The target is a cyclic-di-AMP receptor from Bacillota, possibly a single domain of it. The site spans several of its β-strands and the adjoining loops and helices, and the binder is a 90-residue minibinder.

Target sequence: MKFIVAVVEDDISHDITKLLAVKKIRCTKISSTGGALKKGNSTLIIGFKDEQLDEILKIFKDISENRLKEPDDKKSYNANVFVLNMEKSESF

Starting binder: ENYFEEHTFKDKEEFIRIAIDAFKEYGLEPSEKLIRYLRLIYRIKKVLQAIRNGDDESIEEKLKAYEKLYEEFKKIGGVEIYEYPYKKNQ

All structures and binding changes here are computed, not measured in the lab. Each trial mutates the parent sequence, the best binder so far, and its mutations are carried forward only where stated.

## Trial 1

Y to L at position 37 and I to F at position 59 replace a tyrosine lying against target L84 and M86 and an isoleucine grazing target K75. Relative to the parent sequence, the variant is predicted to bind about the same. L37 only brushes L84 while F59 settles against K75, so loss and gain may cancel.

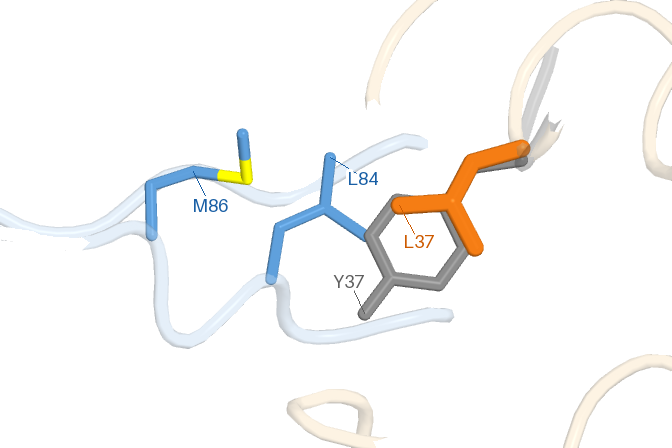
Y to L at position 37 beside target L84 and M86, with the old side chain gray, the new orange and target residues blue. The close-ups each come from a single predicted structure, whose polar contacts are dashed; the text counts only contacts that most of the models share.

## Trial 2

The mutations are L to V at position 28, L to I at 34 and N to E at 89. Both leucines touch target M86, the first also F3; the asparagine has no stable partner. Predicted binding is steady. V28 keeps only F3, but I34 adds target L84, perhaps compensating.

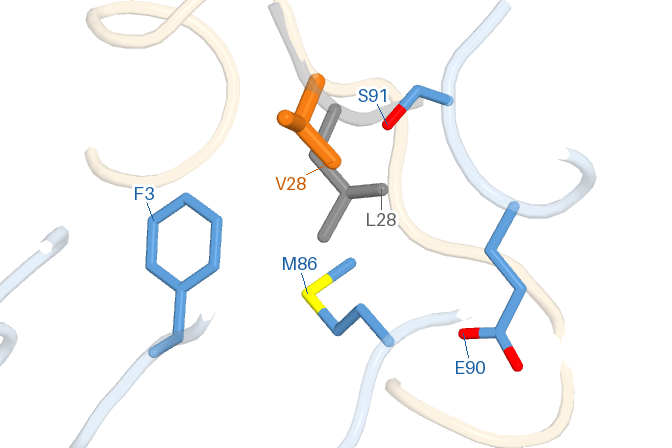
L to V at position 28, near target F3 and M86.

## Trial 3

L to F at position 48, N to H at 53 and Y to I at 84 alter contacts with target V7 and Y77, K38 and K39, and the F60 region, respectively. They are expected to leave binding as is. F48 trades V7 for target N80. I84 loses target F60, K61 and V81 but keeps its backbone hydrogen bonds, which may matter more.

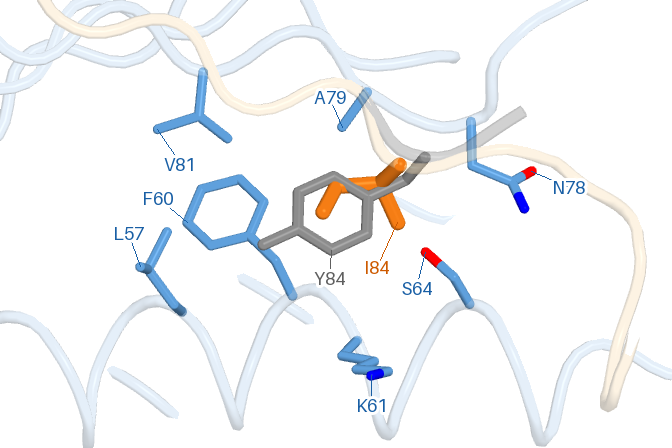
Y to I at position 84, near target F60, K61, A79 and V81.

## Trial 4

In helix 2, Y to F at position 37 and I to V at 41 change residues touching target L84 and M86, and V5 and F82, respectively. When both enter the parent sequence, modelled binding is improved, and they are carried forward. F37 reaches target V5, F82, L84 and F92, while V41 keeps V5. Dropping the hydroxyl and shrinking the neighbour may seat the ring better on this nonpolar patch, though neither mutation is tested alone.

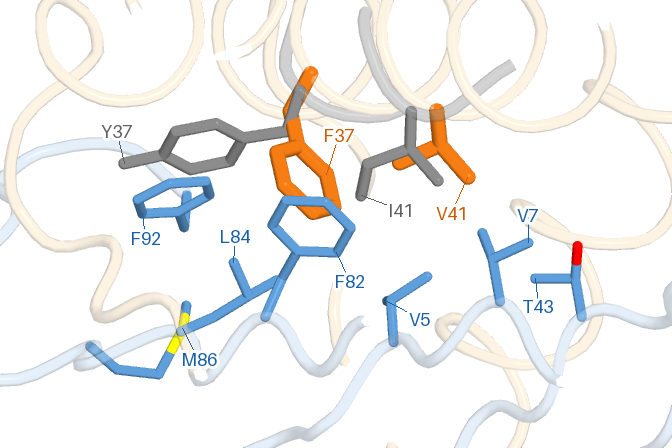
Y to F at position 37 and I to V at 41, near target V5, F82 and L84.

## Trial 5

H to Y at position 7 and F to A at 9 alter strand 1, where F9 covers target I30 to S32; Q to K at 49 changes a residue skimming target K38 to N41. The variant is predicted to bind about as well as the parent sequence. A9 loses its packing, but Y7 gains target T28, and the surviving backbone pairing may hold the strand.

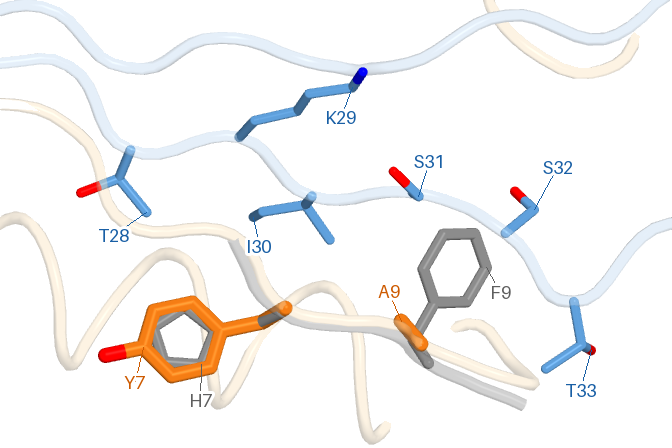
F to A at position 9 and H to Y at 7, along target T28 to T33.

## Trial 6

E to D at position 5 changes a residue paired with target C27 and K29, and F to I at 37 removes the ring from the nonpolar patch. Computed binding is steady. D5 stays paired, and I37 keeps target L84 and F92. Binder V41 now reaches target F82, possibly standing in for the ring.

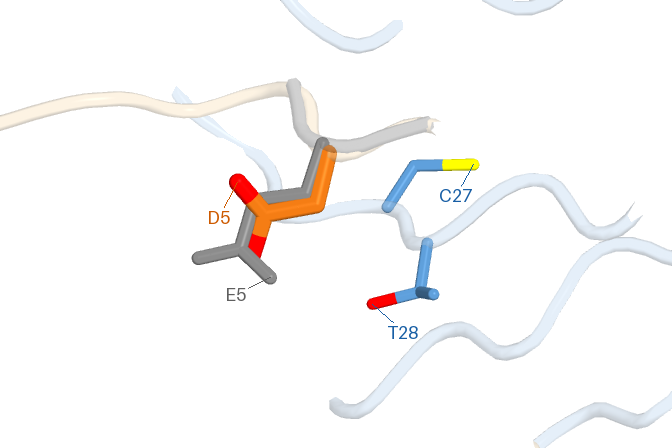
E to D at position 5, near target C27 and T28.

## Trial 7

Y to F at position 26, F to L at 73 and Y to E at 86 replace residues touching target M1, F3 and G47; F82; and E70, P71 and S76. They are expected to leave binding unchanged. F26 swaps a hydrogen bond for broader packing, L73 retains F82, and E86 leaves the loop for a salt bridge with target K61. These exchanges may balance.

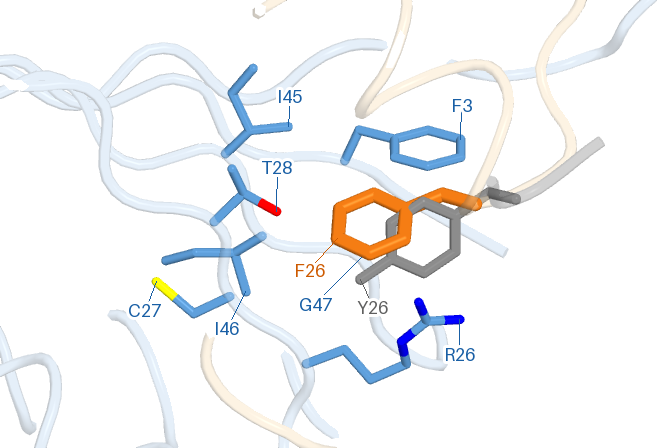
Y to F at position 26, near target F3, R26, I45 and G47.

## Trial 8

E to S at position 80 and E to Q at 83 neutralize strand 2 residues, one paired with target V83, the other grazing target A79 and N80. With both introduced, predicted binding is essentially unchanged. Those contacts persist, suggesting that neither charge contributes much.

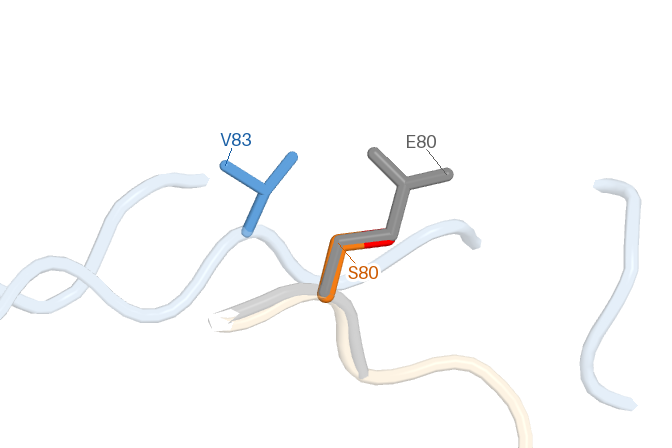
E to S at position 80, beside target V83.

## Trial 9

E to H at position 29 changes a residue brushing target F92, while F to V at 73 and I to F at 81 change two resting on target F82. Relative to the parent sequence, the variant is expected to bind about the same. V73 and F81 both retain F82, which seems to accept varied nonpolar partners.

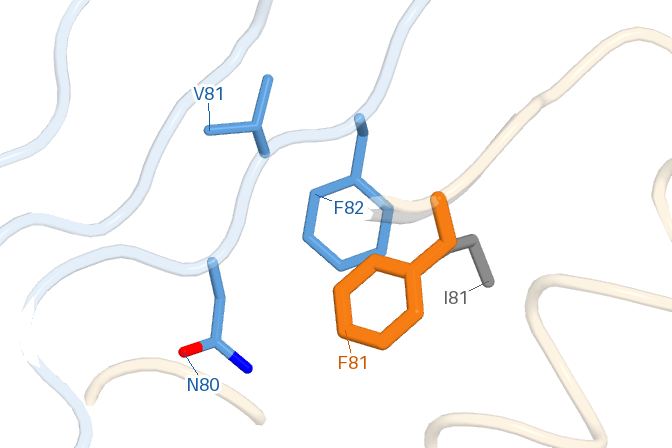
I to F at position 81, near target N80 and F82.

## Trial 10

R to A at position 52 replaces an arginine salt-bridged to target E9 and D11, and Y to N at 82 a ring against target L57 and V83. Modelled binding is steady. Those interactions vanish, although binder N82 keeps its backbone pairing. The contacts do not explain why the losses cost so little.

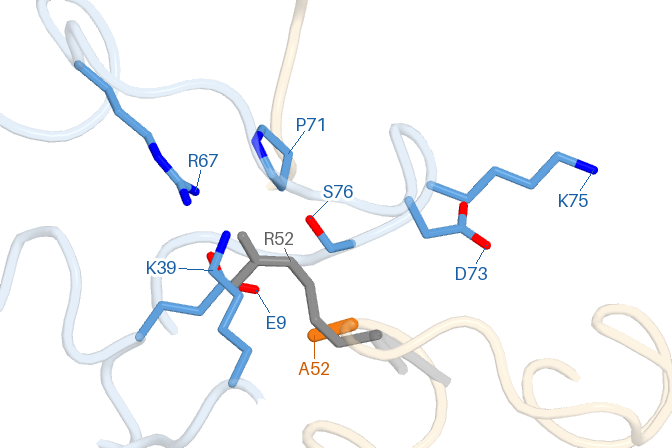
R to A at position 52, near target E9, K39 and R67.

## Trial 11

The mutations are F to V at position 23, S to T at 31 and F to I at 37. The two rings together cover target F3, V5, I45, F82, L84 and F92, and the serine touches F92. The set is expected to weaken binding. V23 keeps only F3, I37 only L84, and T31 shifts to target S91. Since I37 is tolerated in trial 6, shrinking position 23, or both rings together, is the likelier cause.

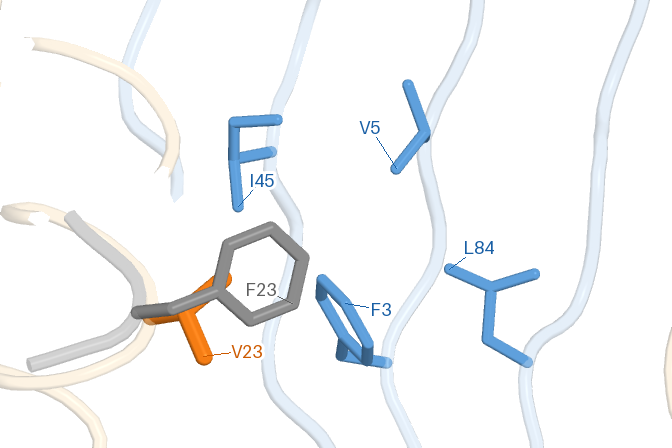
F to V at position 23, near target F3, V5, I45 and L84.

## Trial 12

L to V at position 48, Y to L at 66 and E to N at 83 alter residues around target V7, Y77 and N80, the last hydrogen-bonded to binder Y66. With these in the parent sequence, computed binding is essentially unchanged. V48 withdraws and L66 loses the bond, but binder Y70 takes it over, perhaps compensating.

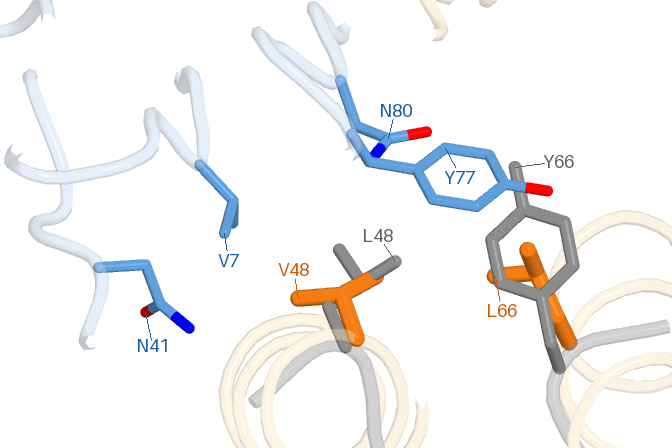
L to V at position 48 and Y to L at 66, near target V7, Y77 and N80.

## Trial 13

E to G at position 5 strips the side chain from a residue paired with target C27 and K29; A to E at 19 enlarges one skimming target I30 and I45. The variant is predicted to bind much as the parent sequence does. E19 meets I45 and G5 stays paired, suggesting that position 5 works through its backbone.

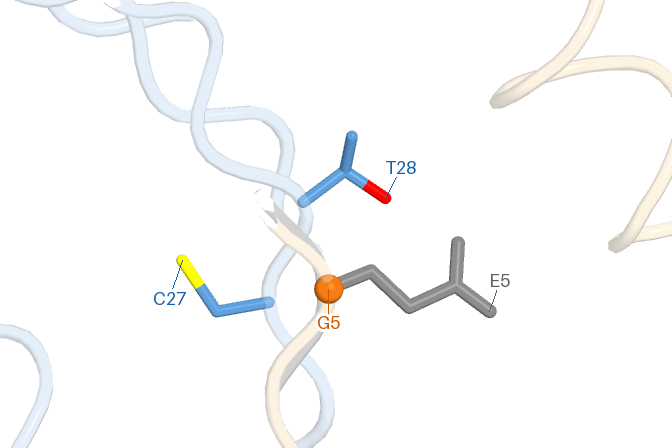
E to G at position 5, near target C27 and T28.

## Trial 14

E to R at position 5, Y to K at 66 and Y to F at 84 change the partners of target C27 and K29, Y77 and N80, and the F60 region. Predicted binding holds steady. R5 stays paired and F84 packs similarly, while K66 loses contact, implying that position 66 is secondary.

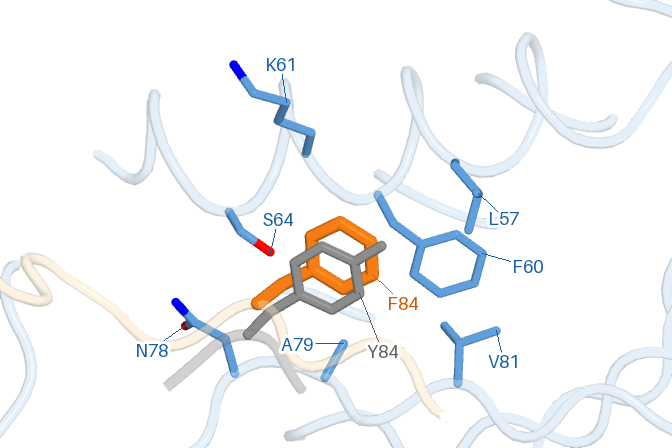
Y to F at position 84, near target L57, F60, K61 and V81.

## Trial 15

E to R at position 80 and P to K at 85 change one residue paired with target V83 and another grazing target S76 to N78. They are expected to leave binding as is. R80 leans on V83 and K85 on target Y77, gains perhaps offset by repulsion between R80 and target K2.

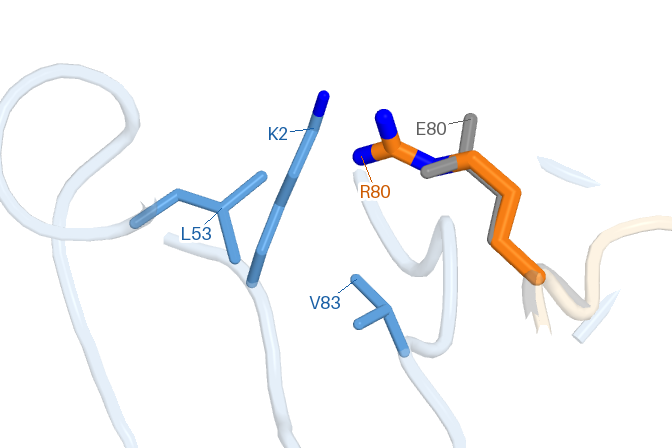
E to R at position 80, near target K2 and V83.

## Trial 16

Y to I at position 3, A to V at 22 and S to T at 31 replace residues touching target A21 and K24 to C27; T28 and I45; and F92. When they enter the parent sequence, predicted binding is improved, and all are carried forward. I3 loses A21, T31 disengages, and V22 keeps the same partners, while binder E25 and Y26 gain contacts with target R26. Valine may seat helix 1 more snugly, but the contacts single out no mutation.

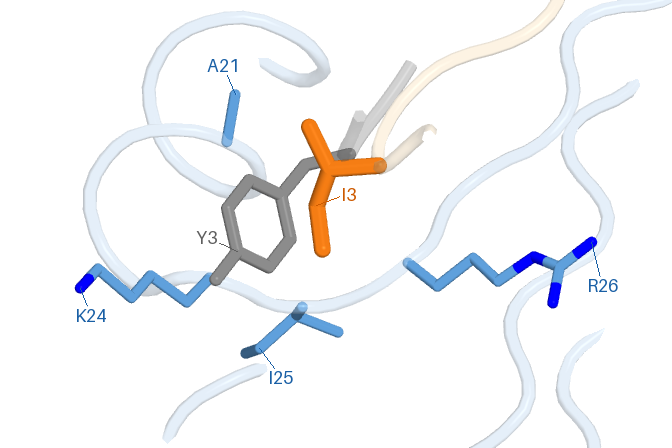
Y to I at position 3, near target A21, K24, I25 and R26.

## Trial 17

F to Y at position 9 and F to Y at 37 add hydroxyls to rings lying on target I30 to S32, and on V5, F82 and L84. Relative to the parent sequence, the variant is predicted to bind worse. Y9 keeps its contacts, whereas Y37 leaves V5 and F82 for target M86 and F92. The nonpolar patch likely disfavors a buried hydroxyl, though position 9 may contribute.

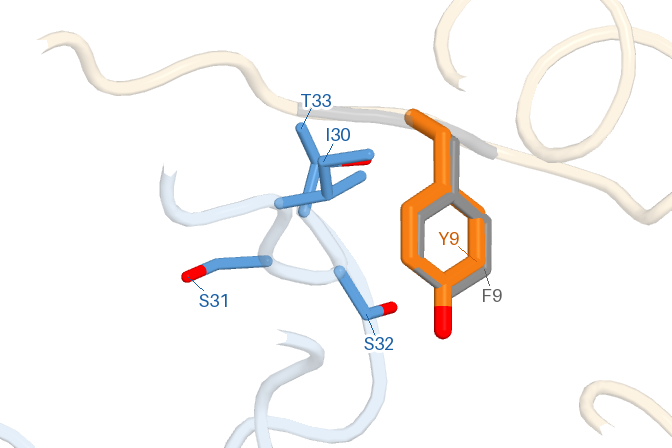
F to Y at position 9, along target I30 to T33.

## Final design and target preferences

The best design combines trials 4 and 16, carrying I3, V22, T31, F37 and V41, and is predicted to bind far better than the start.

Final binder: ENIFEEHTFKDKEEFIRIAIDVFKEYGLEPTEKLIRFLRLVYRIKKVLQAIRNGDDESIEEKLKAYEKLYEEFKKIGGVEIYEYPYKKNQ

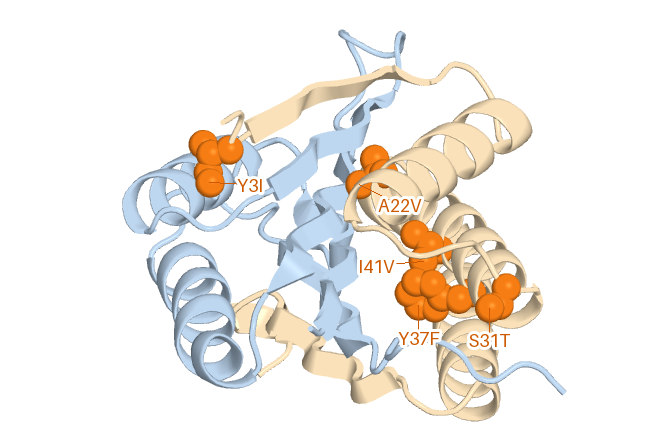
The final complex, with the target pale blue, the binder pale orange and mutated side chains as orange spheres.

The predictions favor a binder that pairs with two target strands and fills the nonpolar surface between them. Binder positions 3 to 9 pair with target C27 to T33, and positions 78 to 86 with target S76 to N85. Because these bonds use the backbone, side chains at binder positions 5, 80 and 84 can vary.

The core appears to rest on binder positions 23 and 37, facing target F3, V5, I45, F82 and L84. Phenylalanine is favored at both, alongside valine at 22 and 41, though isoleucine can serve at 37. Peripheral charges seem to matter little. The changes to avoid, each seen only in combination, are shrinking both core rings and placing a hydroxyl at position 37.